# A nanobody against a putative transcriptional regulator from Chromatiaceae

Target sequence: MKPTYRLVRLAEGMGRTGLGRSAFYAAISDGFLPKPVKLGRASAWPEHELDSVVAAMIRGDSPELLRDLVRRLHAERAHCGRDIAMPG

Starting nanobody, numbered sequentially along the chain: QVQLVETGGGLVQTGGSLRLSCKASGRTYGVTSMGWFRQAPGKERDFVAKIDIGFGFITYADSVKGRFTISRDNASNMVYLLMNNLKPEDTAVYYCAAREGPSEPGKYEEDYNYWGQGTQVTVSS

Backbone model:
Amino acid sequence: MKPTYRLVRLAEGMGRTGLGRSAFYAAISDGFLPKPVKLGRASAWPEHELDSVVAAMIRGDSPELLRDLVRRLHAERAHCGRDIAMPG
Amino acid sequence: QVQLVETGGGLVQTGGSLRLSCKASGRTYGVTSMGWFRQAPGKERDFVAKIDIGFGFITYADSVKGRFTISRDNASNMVYLLMNNLKPEDTAVYYCAAREGPSEPGKYEEDYNYWGQGTQVTVSS
């Protein structure tokens, strides 16, 4: 089954992460949540990226692991929706 | 444009406890972490503890681990430092600090943008 992609706006992003507005933006600035993609002047977040961070928090991942995850999610954006062979 | 005000300092006996409070006001949207530093007479301002505003990750100085607890009340913009089992070497002026931008490393005075005026904690023998 091929993945479906959704972009979510701030209110839904806050709801998915359980964070209030100030905490949500603080987490982005601190590298614990992905930066938004821009839709003109509007901001939206890939649903799967927010869900990946929530999963990491449920696992109890360290702050270092969380920042690593966010860096990988950002790097993967350039290839979103493309078939890219996994190494090894 | 962030103002920080500390309260809760005072005189306490060795082995005693105090809870410091720091209220943040003003334009706090850019703040990513808050913390506590302390300065004993003739010494530099040393890191005590910090808490990240987003997911609430906490870091302590080794000298206070297990004795001090930092916490935050999201609703009131308050940060607390509960200090248990106090020792004479904990005597210092305690400063609340706030940082904009990434909170790592966050252990040095120059990492913080805003400071309170400090509250005196004195631990007697």

All structures here were modeled, and the effects on binding are estimates that no experiment has tested.

## The CDR2 aromatics and CDR3

The first variant combined F55Q, F57N and S103W in the nanobody. In CDR2, F55 had rested against target L19, A27, F32, L33, V53, M57 and L66, and F57 against target F32, M57, P63 and L66. In CDR3, S103 had hydrogen-bonded to target D30 through both backbone and side chain.

Predicted affinity decreased, and the starting design remained the baseline. The variant could not be placed on the target with confidence. Polar amides are poor substitutes for phenyl rings on a hydrophobic surface, which was a likely cause, although the bulky tryptophan may also have contributed.

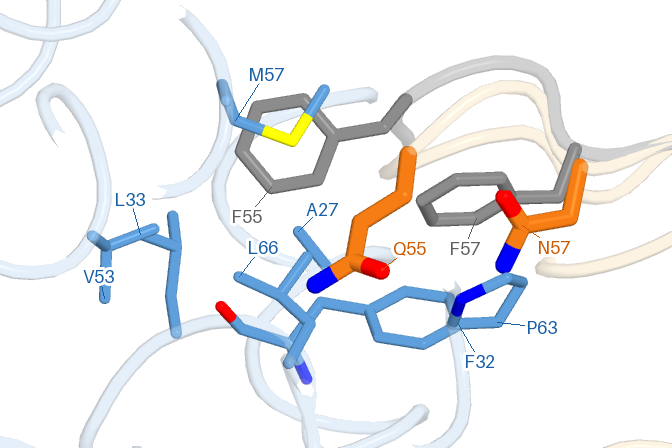
F55Q and F57N laid onto the starting pose near target F32, M57 and L66, with old side chains in gray, new ones in orange and target residues in blue. The close-ups each come from a single predicted structure, whose polar contacts are dashed; the discussion ignores those that don't recur across predictions.

Next came D52T, P102Q and S103A. The nanobody's D52 had sat close to another negative charge, target D30. P102 had only grazed target S29 and D30, while S103 supplied its hydrogen bonds to D30.

Predicted binding was improved, and this variant became the baseline. T52 lightly touched target D30 and F32, Q102 lay against target D30 and R67, and A103 had no consistent contact. Relief of charge repulsion was a plausible explanation, as was the glutamine's longer reach, but the three changes could not be separated.

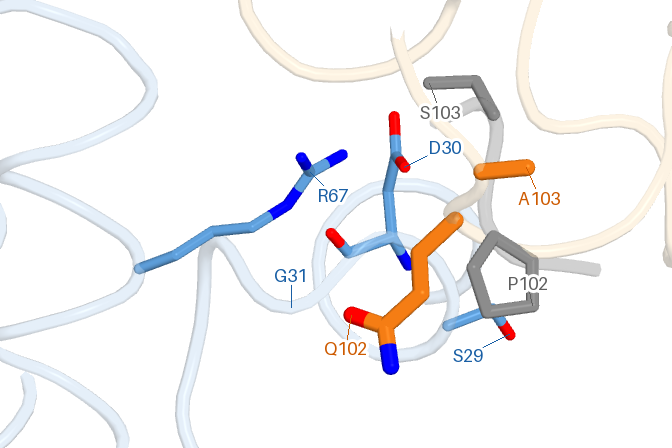
P102Q and S103A beside target S29, D30, G31 and R67.

## CDR1 and CDR3 around target D30 and R67

T32V replaced a hydroxyl with a methyl group in CDR1, where the nanobody's threonine had leaned on target S29 and D30.

The change was predicted to weaken binding and was set aside. Valine kept both neighbors and added target A26, but the nanobody's E104 lost its packing and salt bridge with target R67. A small polar side chain may suit a serine and an aspartate better than a purely hydrophobic one of the same shape.

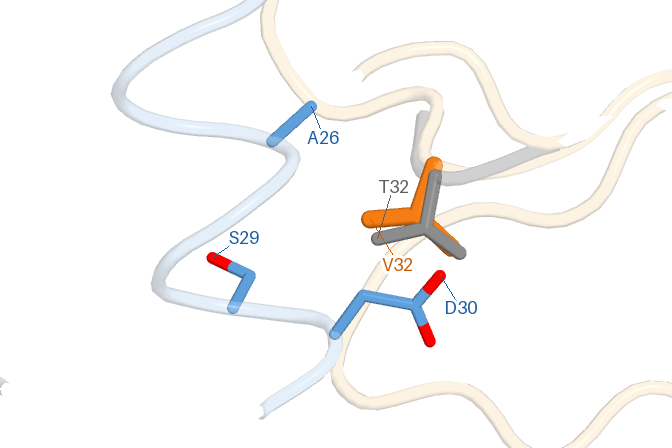
T32V next to target A26, S29 and D30.

The following variant paired E104K with Y108S, both in CDR3. E104 had packed against target R67 and formed a salt bridge with it, whereas Y108 had no lasting contact with the target.

Predicted affinity increased greatly, and both changes entered the baseline. Neither new residue engaged the target consistently. Elsewhere, the nanobody's T52 settled against target F32, and Q102 eased away from target D30. These contacts did not explain so large a gain, and neither change could claim it alone. Evidently, though, the salt bridge was dispensable in this setting.

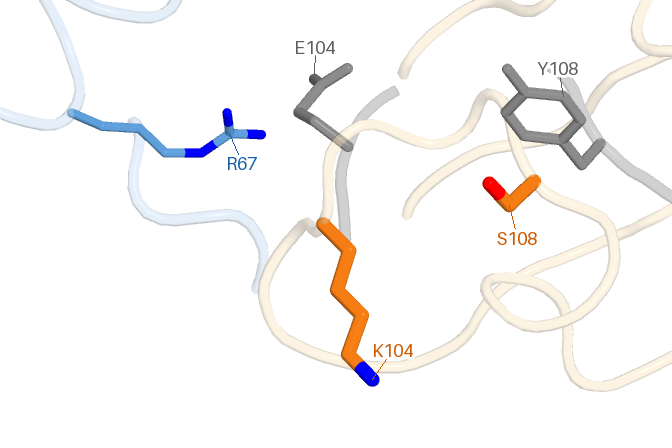
E104K and Y108S, shown with target R67.

## Position 54 and the target helix

G54N put a side chain on the CDR2 glycine, which had made faint contact with target L19, A23, A26 and A27.

This was predicted to be severely damaging, so the glycine stayed. No reliable bound arrangement emerged. Glycine lets a loop approach a helix closely and adopt backbone angles that other residues resist, and asparagine may have compromised the close fit, the loop shape or both.

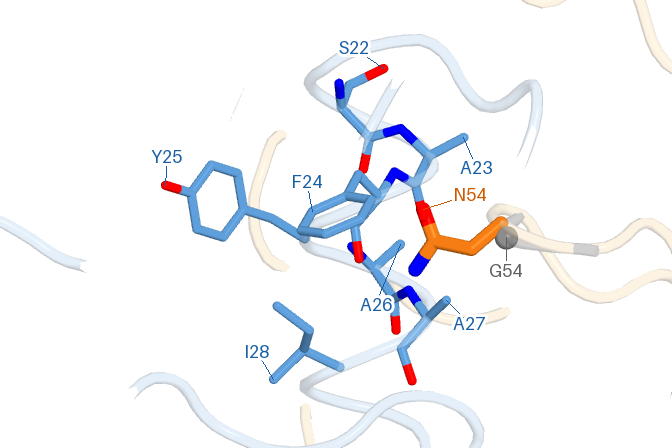
G54N superimposed on the baseline pose, beside target residues S22 through I28.

G54I was then tried together with G101S. Nanobody G54 had brushed target L19, A23, A26 and A27, and G101 in CDR3 had brushed target S29 and D30.

Predicted binding was sharply reduced, and the baseline stood. Again the model found no convincing placement. Isoleucine matched the hydrophobic surroundings, but its branched side chain probably needed more room than there was. The part played by G101S was unresolved.

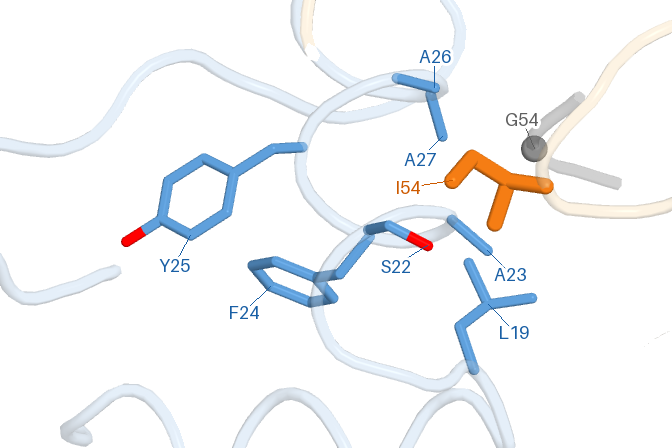
G54I laid onto the baseline pose near target L19, A23, A26 and A27.

## The residues around target D30 and F32

Another variant carried T52S, Q102P and A103S, the latter two restoring starting residues. In the baseline, T52 had packed against target F32, Q102 had skimmed target S29 and D30, and the backbone of A103 had hydrogen-bonded to target D30.

The combination was predicted to weaken binding and was not kept. S52 only grazed target D30 and F32, and P102 made the same light contacts as the glutamine. S103 retained the backbone bond and added hydrogen bonds to target D30 and R67. Extra hydrogen bonds thus did not guarantee a better design. Losing the threonine methyl against F32 or stiffening CDR3 with proline may have outweighed them.

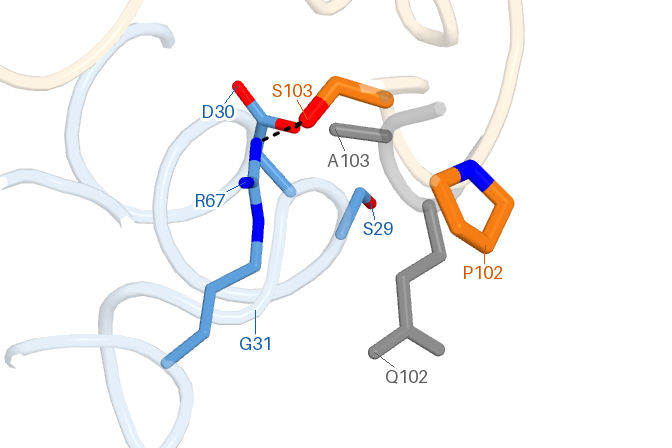
A103S and Q102P with target S29, D30, G31 and R67.

S33T and F57Y each enlarged a nanobody side chain by one small group. S33 in CDR1 had just reached target D30, while F57 had covered target F32, M57, P63 and L66.

Predicted affinity decreased steeply, and both were discarded. The complex could no longer be modeled with confidence. A tyrosine hydroxyl may have been awkward on this nonpolar patch, or threonine may have crowded the space near D30.

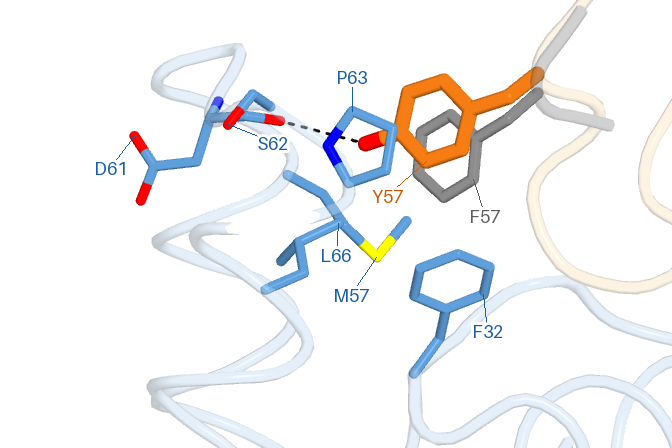
F57Y among target F32, M57, P63 and L66.

## Positions 54 and 55 and the hydrophobic patch

G54A came with G101F. These two nanobody glycines had lightly touched the target, the first at L19, A23, A26 and A27 and the second at S29 and D30.

The pair was predicted to be highly damaging, leaving the baseline in place. Its position on the target was uncertain. Even a methyl group might have been too much at position 54, but the large ring at 101 could equally have been responsible.

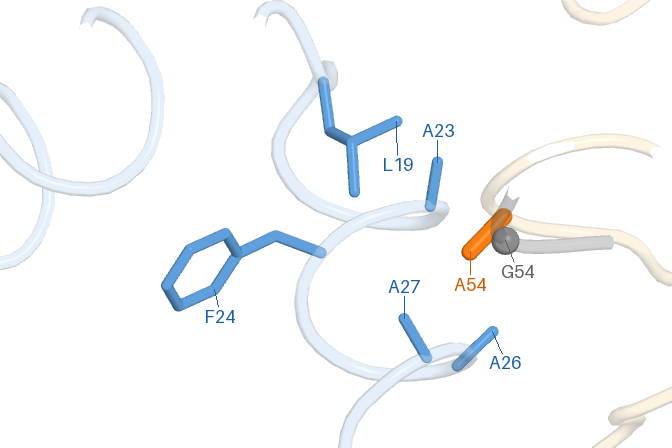
G54A overlaid on the baseline pose near target L19, A23, A26 and A27.

G54S and F55L altered adjacent CDR2 residues. G54 had skirted the target helix around A23, A26 and A27, and F55 had spanned target L19, A27, F32, L33, V53, M57 and L66.

Predicted binding was much reduced, and the variant was dropped. S54 packed against target A26 and A27 and hydrogen-bonded to target D30, but L55 held only target L19, F32 and M57. Nanobody A103 gained packing against target D30, while T32 lost target S29 and D30, and T52 lost target F32. Leucine apparently filled the patch less completely, and serine may have nudged the loops out of position.

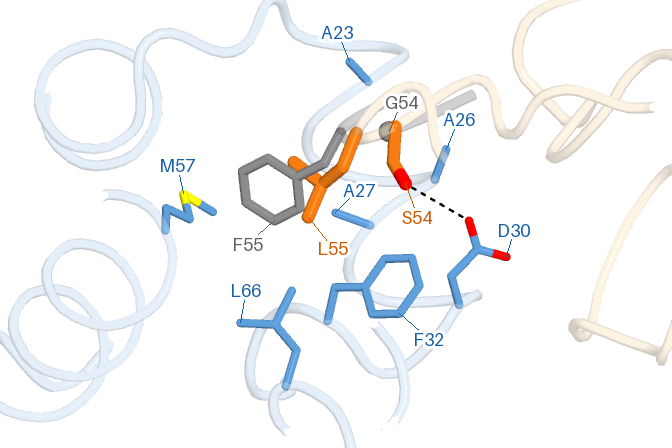
F55L and G54S with target A23, A26, A27, D30, F32, M57 and L66.

F55Y was combined with G101F. The nanobody's F55 had nestled among hydrophobic target residues including L33, V53 and L66, and G101 had lain just within reach of target S29 and D30.

Together they were predicted to weaken binding substantially, and neither was retained. No trustworthy pose was obtained. Burying a hydroxyl without a partner is costly, which may have counted against tyrosine, but G101F had also appeared in an earlier poor variant and remained a suspect.

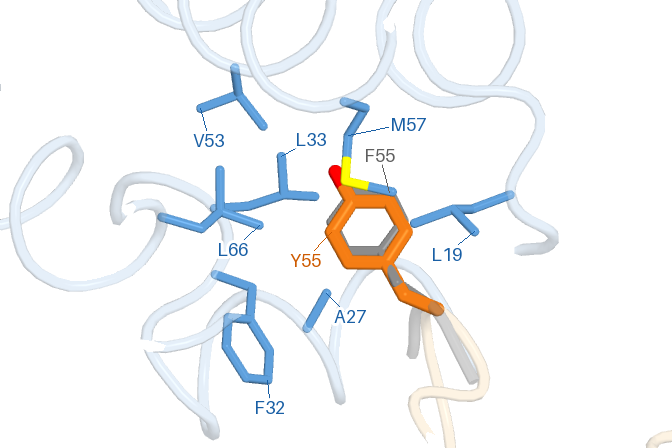
F55Y placed on the baseline pose amid target L19, F32, L33, V53, M57 and L66.

T32G and F55R followed. Nanobody T32 had rested on target A26, S29 and D30, and F55 had occupied the hydrophobic patch running from target L19 to L66.

Predicted affinity decreased markedly, so the baseline was kept. The variant had no well-defined binding position. Arginine would have brought a charge into nonpolar surroundings, and glycine would have removed the CDR1 side chain's packing. Either could have been costly.

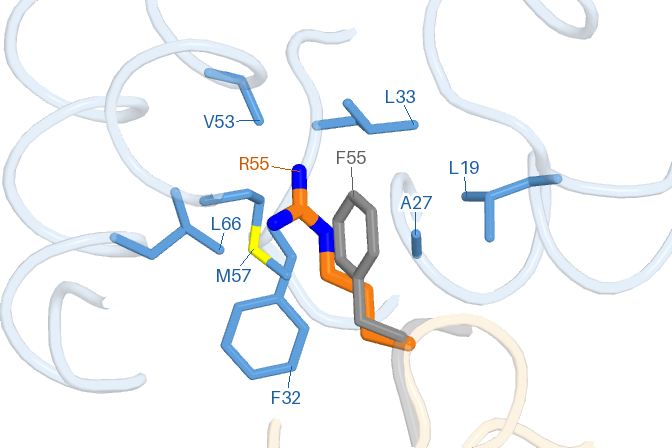
F55R laid onto the baseline pose near target L19, F32, L33, V53, M57 and L66.

## CDR1 and CDR2 along the target helix

S33A removed the hydroxyl from the nanobody serine that had made only glancing contact with target D30.

This change was predicted to be advantageous and was carried into the baseline. Alanine itself had no persistent target contact, but Q102 regained its packing against target D30 as T52 lost its packing against target F32. Dropping a hydroxyl that made no hydrogen bond to the target may have let the loops settle better, although the contacts gave no clear explanation.

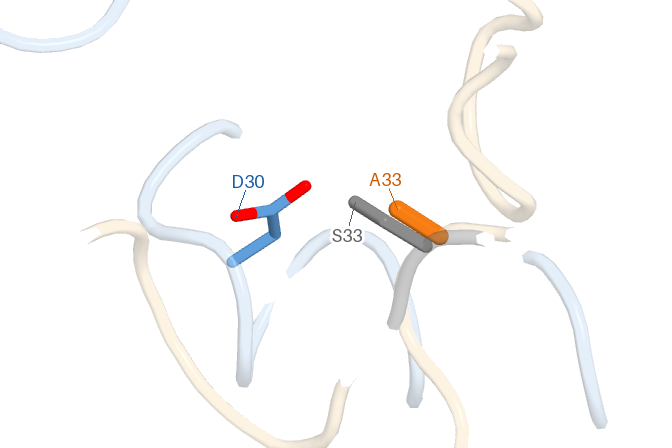
S33A beside target D30.

V31I, G54K and A103K changed all three binding loops at once. V31 had marginal contact with target A26, G54 with target L19, A23, A26 and A27, and A103 with target D30 and R67.

Predicted binding was greatly reduced, and the baseline held. The model could not settle on a pose. A long, charged lysine at position 54 was the likeliest cause, given the other variants there, but it was not tested alone.

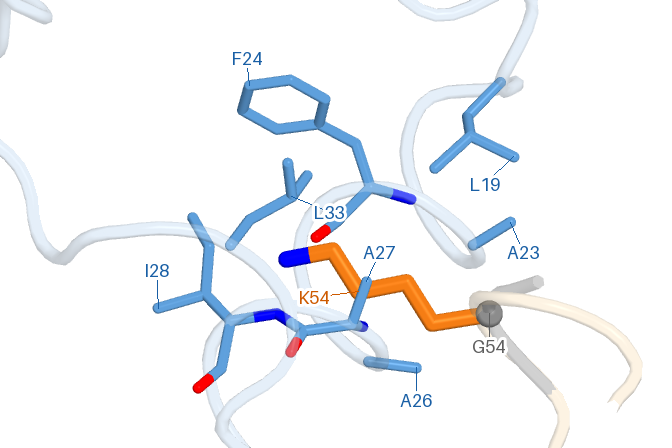
G54K superimposed on the baseline pose near target L19, A23, A26, A27 and L33.

I53W enlarged the CDR2 isoleucine that had packed against target A26.

Predicted affinity decreased considerably, and isoleucine was retained. Tryptophan still reached only A26, while nanobody T32 lost its packing against target S29 and D30, and Q102 lost its packing against D30. The larger ring seemed to push the neighboring loops away without gaining a new partner.

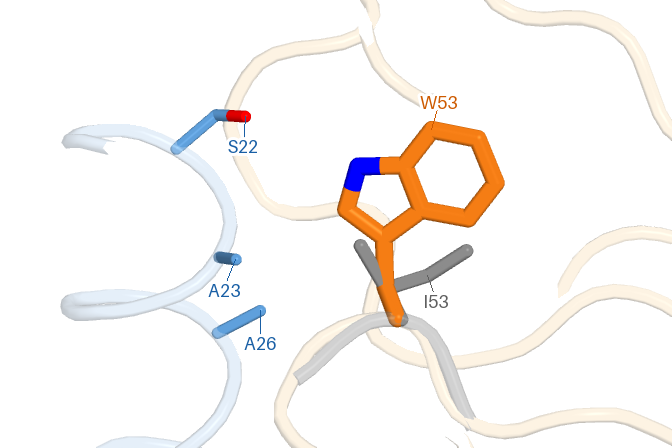
I53W next to target S22, A23 and A26.

T32H placed an imidazole ring where the nanobody's threonine had packed against target S29 and D30.

The change was predicted to be strongly damaging and was not adopted. Histidine contacted target A26, S29 and D30 and hydrogen-bonded to D30. Nanobody T52 and A103 also gained packing, against target F32 and D30 respectively. However, nanobody R99 lost its salt bridge to D30, along with its proximity to the like-charged target R67, and Q102 lost its packing against D30. Histidine may have competed for the aspartate and displaced a more valuable partner.

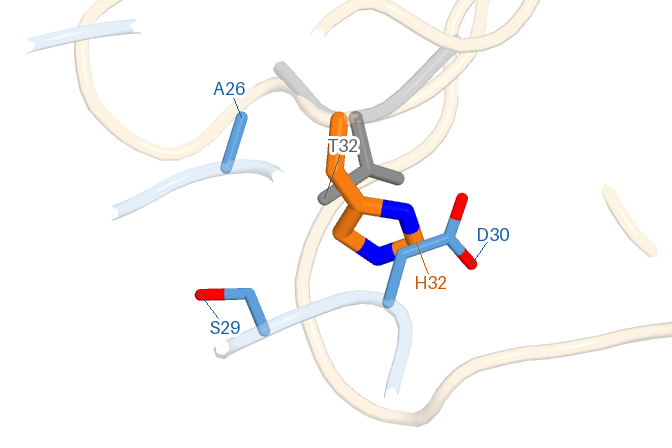
T32H with target A26, S29 and D30.

## The complete interface

The best design carried S33A, D52T, P102Q, S103A, E104K and Y108S. Its predicted binding was greatly improved over the start, and its interface was modeled with confidence.

Final sequence: QVQLVETGGGLVQTGGSLRLSCKASGRTYGVTAMGWFRQAPGKERDFVAKITIGFGFITYADSVKGRFTISRDNASNMVYLLMNNLKPEDTAVYYCAAREGQAKPGKSEEDYNYWGQGTQVTVSS

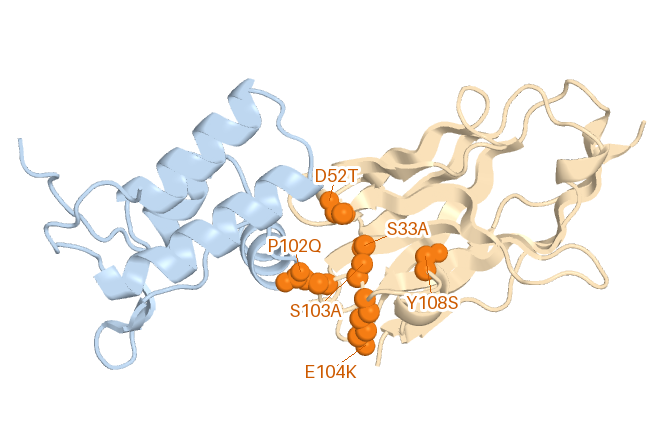
The final complex, with the target in pale blue, the nanobody in pale orange and side chains that differ from the start as orange spheres.

The predictions favored two phenylalanines on the target's hydrophobic patch: nanobody F55 against target L19, A27, F32, L33, V53, M57 and L66, and nanobody F57 against target F32, M57, P63 and L66. Every variant replacing either ring fared worse, though each included other changes. Beside the target helix, the models preferred glycine at nanobody position 54 and isoleucine over tryptophan at 53.

Around target D30, they favored a small polar threonine at nanobody position 32, alanine at 33 and an R99 salt bridge. The best design also had a neutral T52 and a Q102 that packed against target D30 and G31, while needing no salt bridge to target R67. The things to avoid, by these predictions, were polar or charged groups on the hydrophobic patch, added bulk at nanobody positions 53 and 54, and probably at 101, a negative charge beside target D30, and new hydrogen bonds gained at the expense of existing packing or the R99 salt bridge.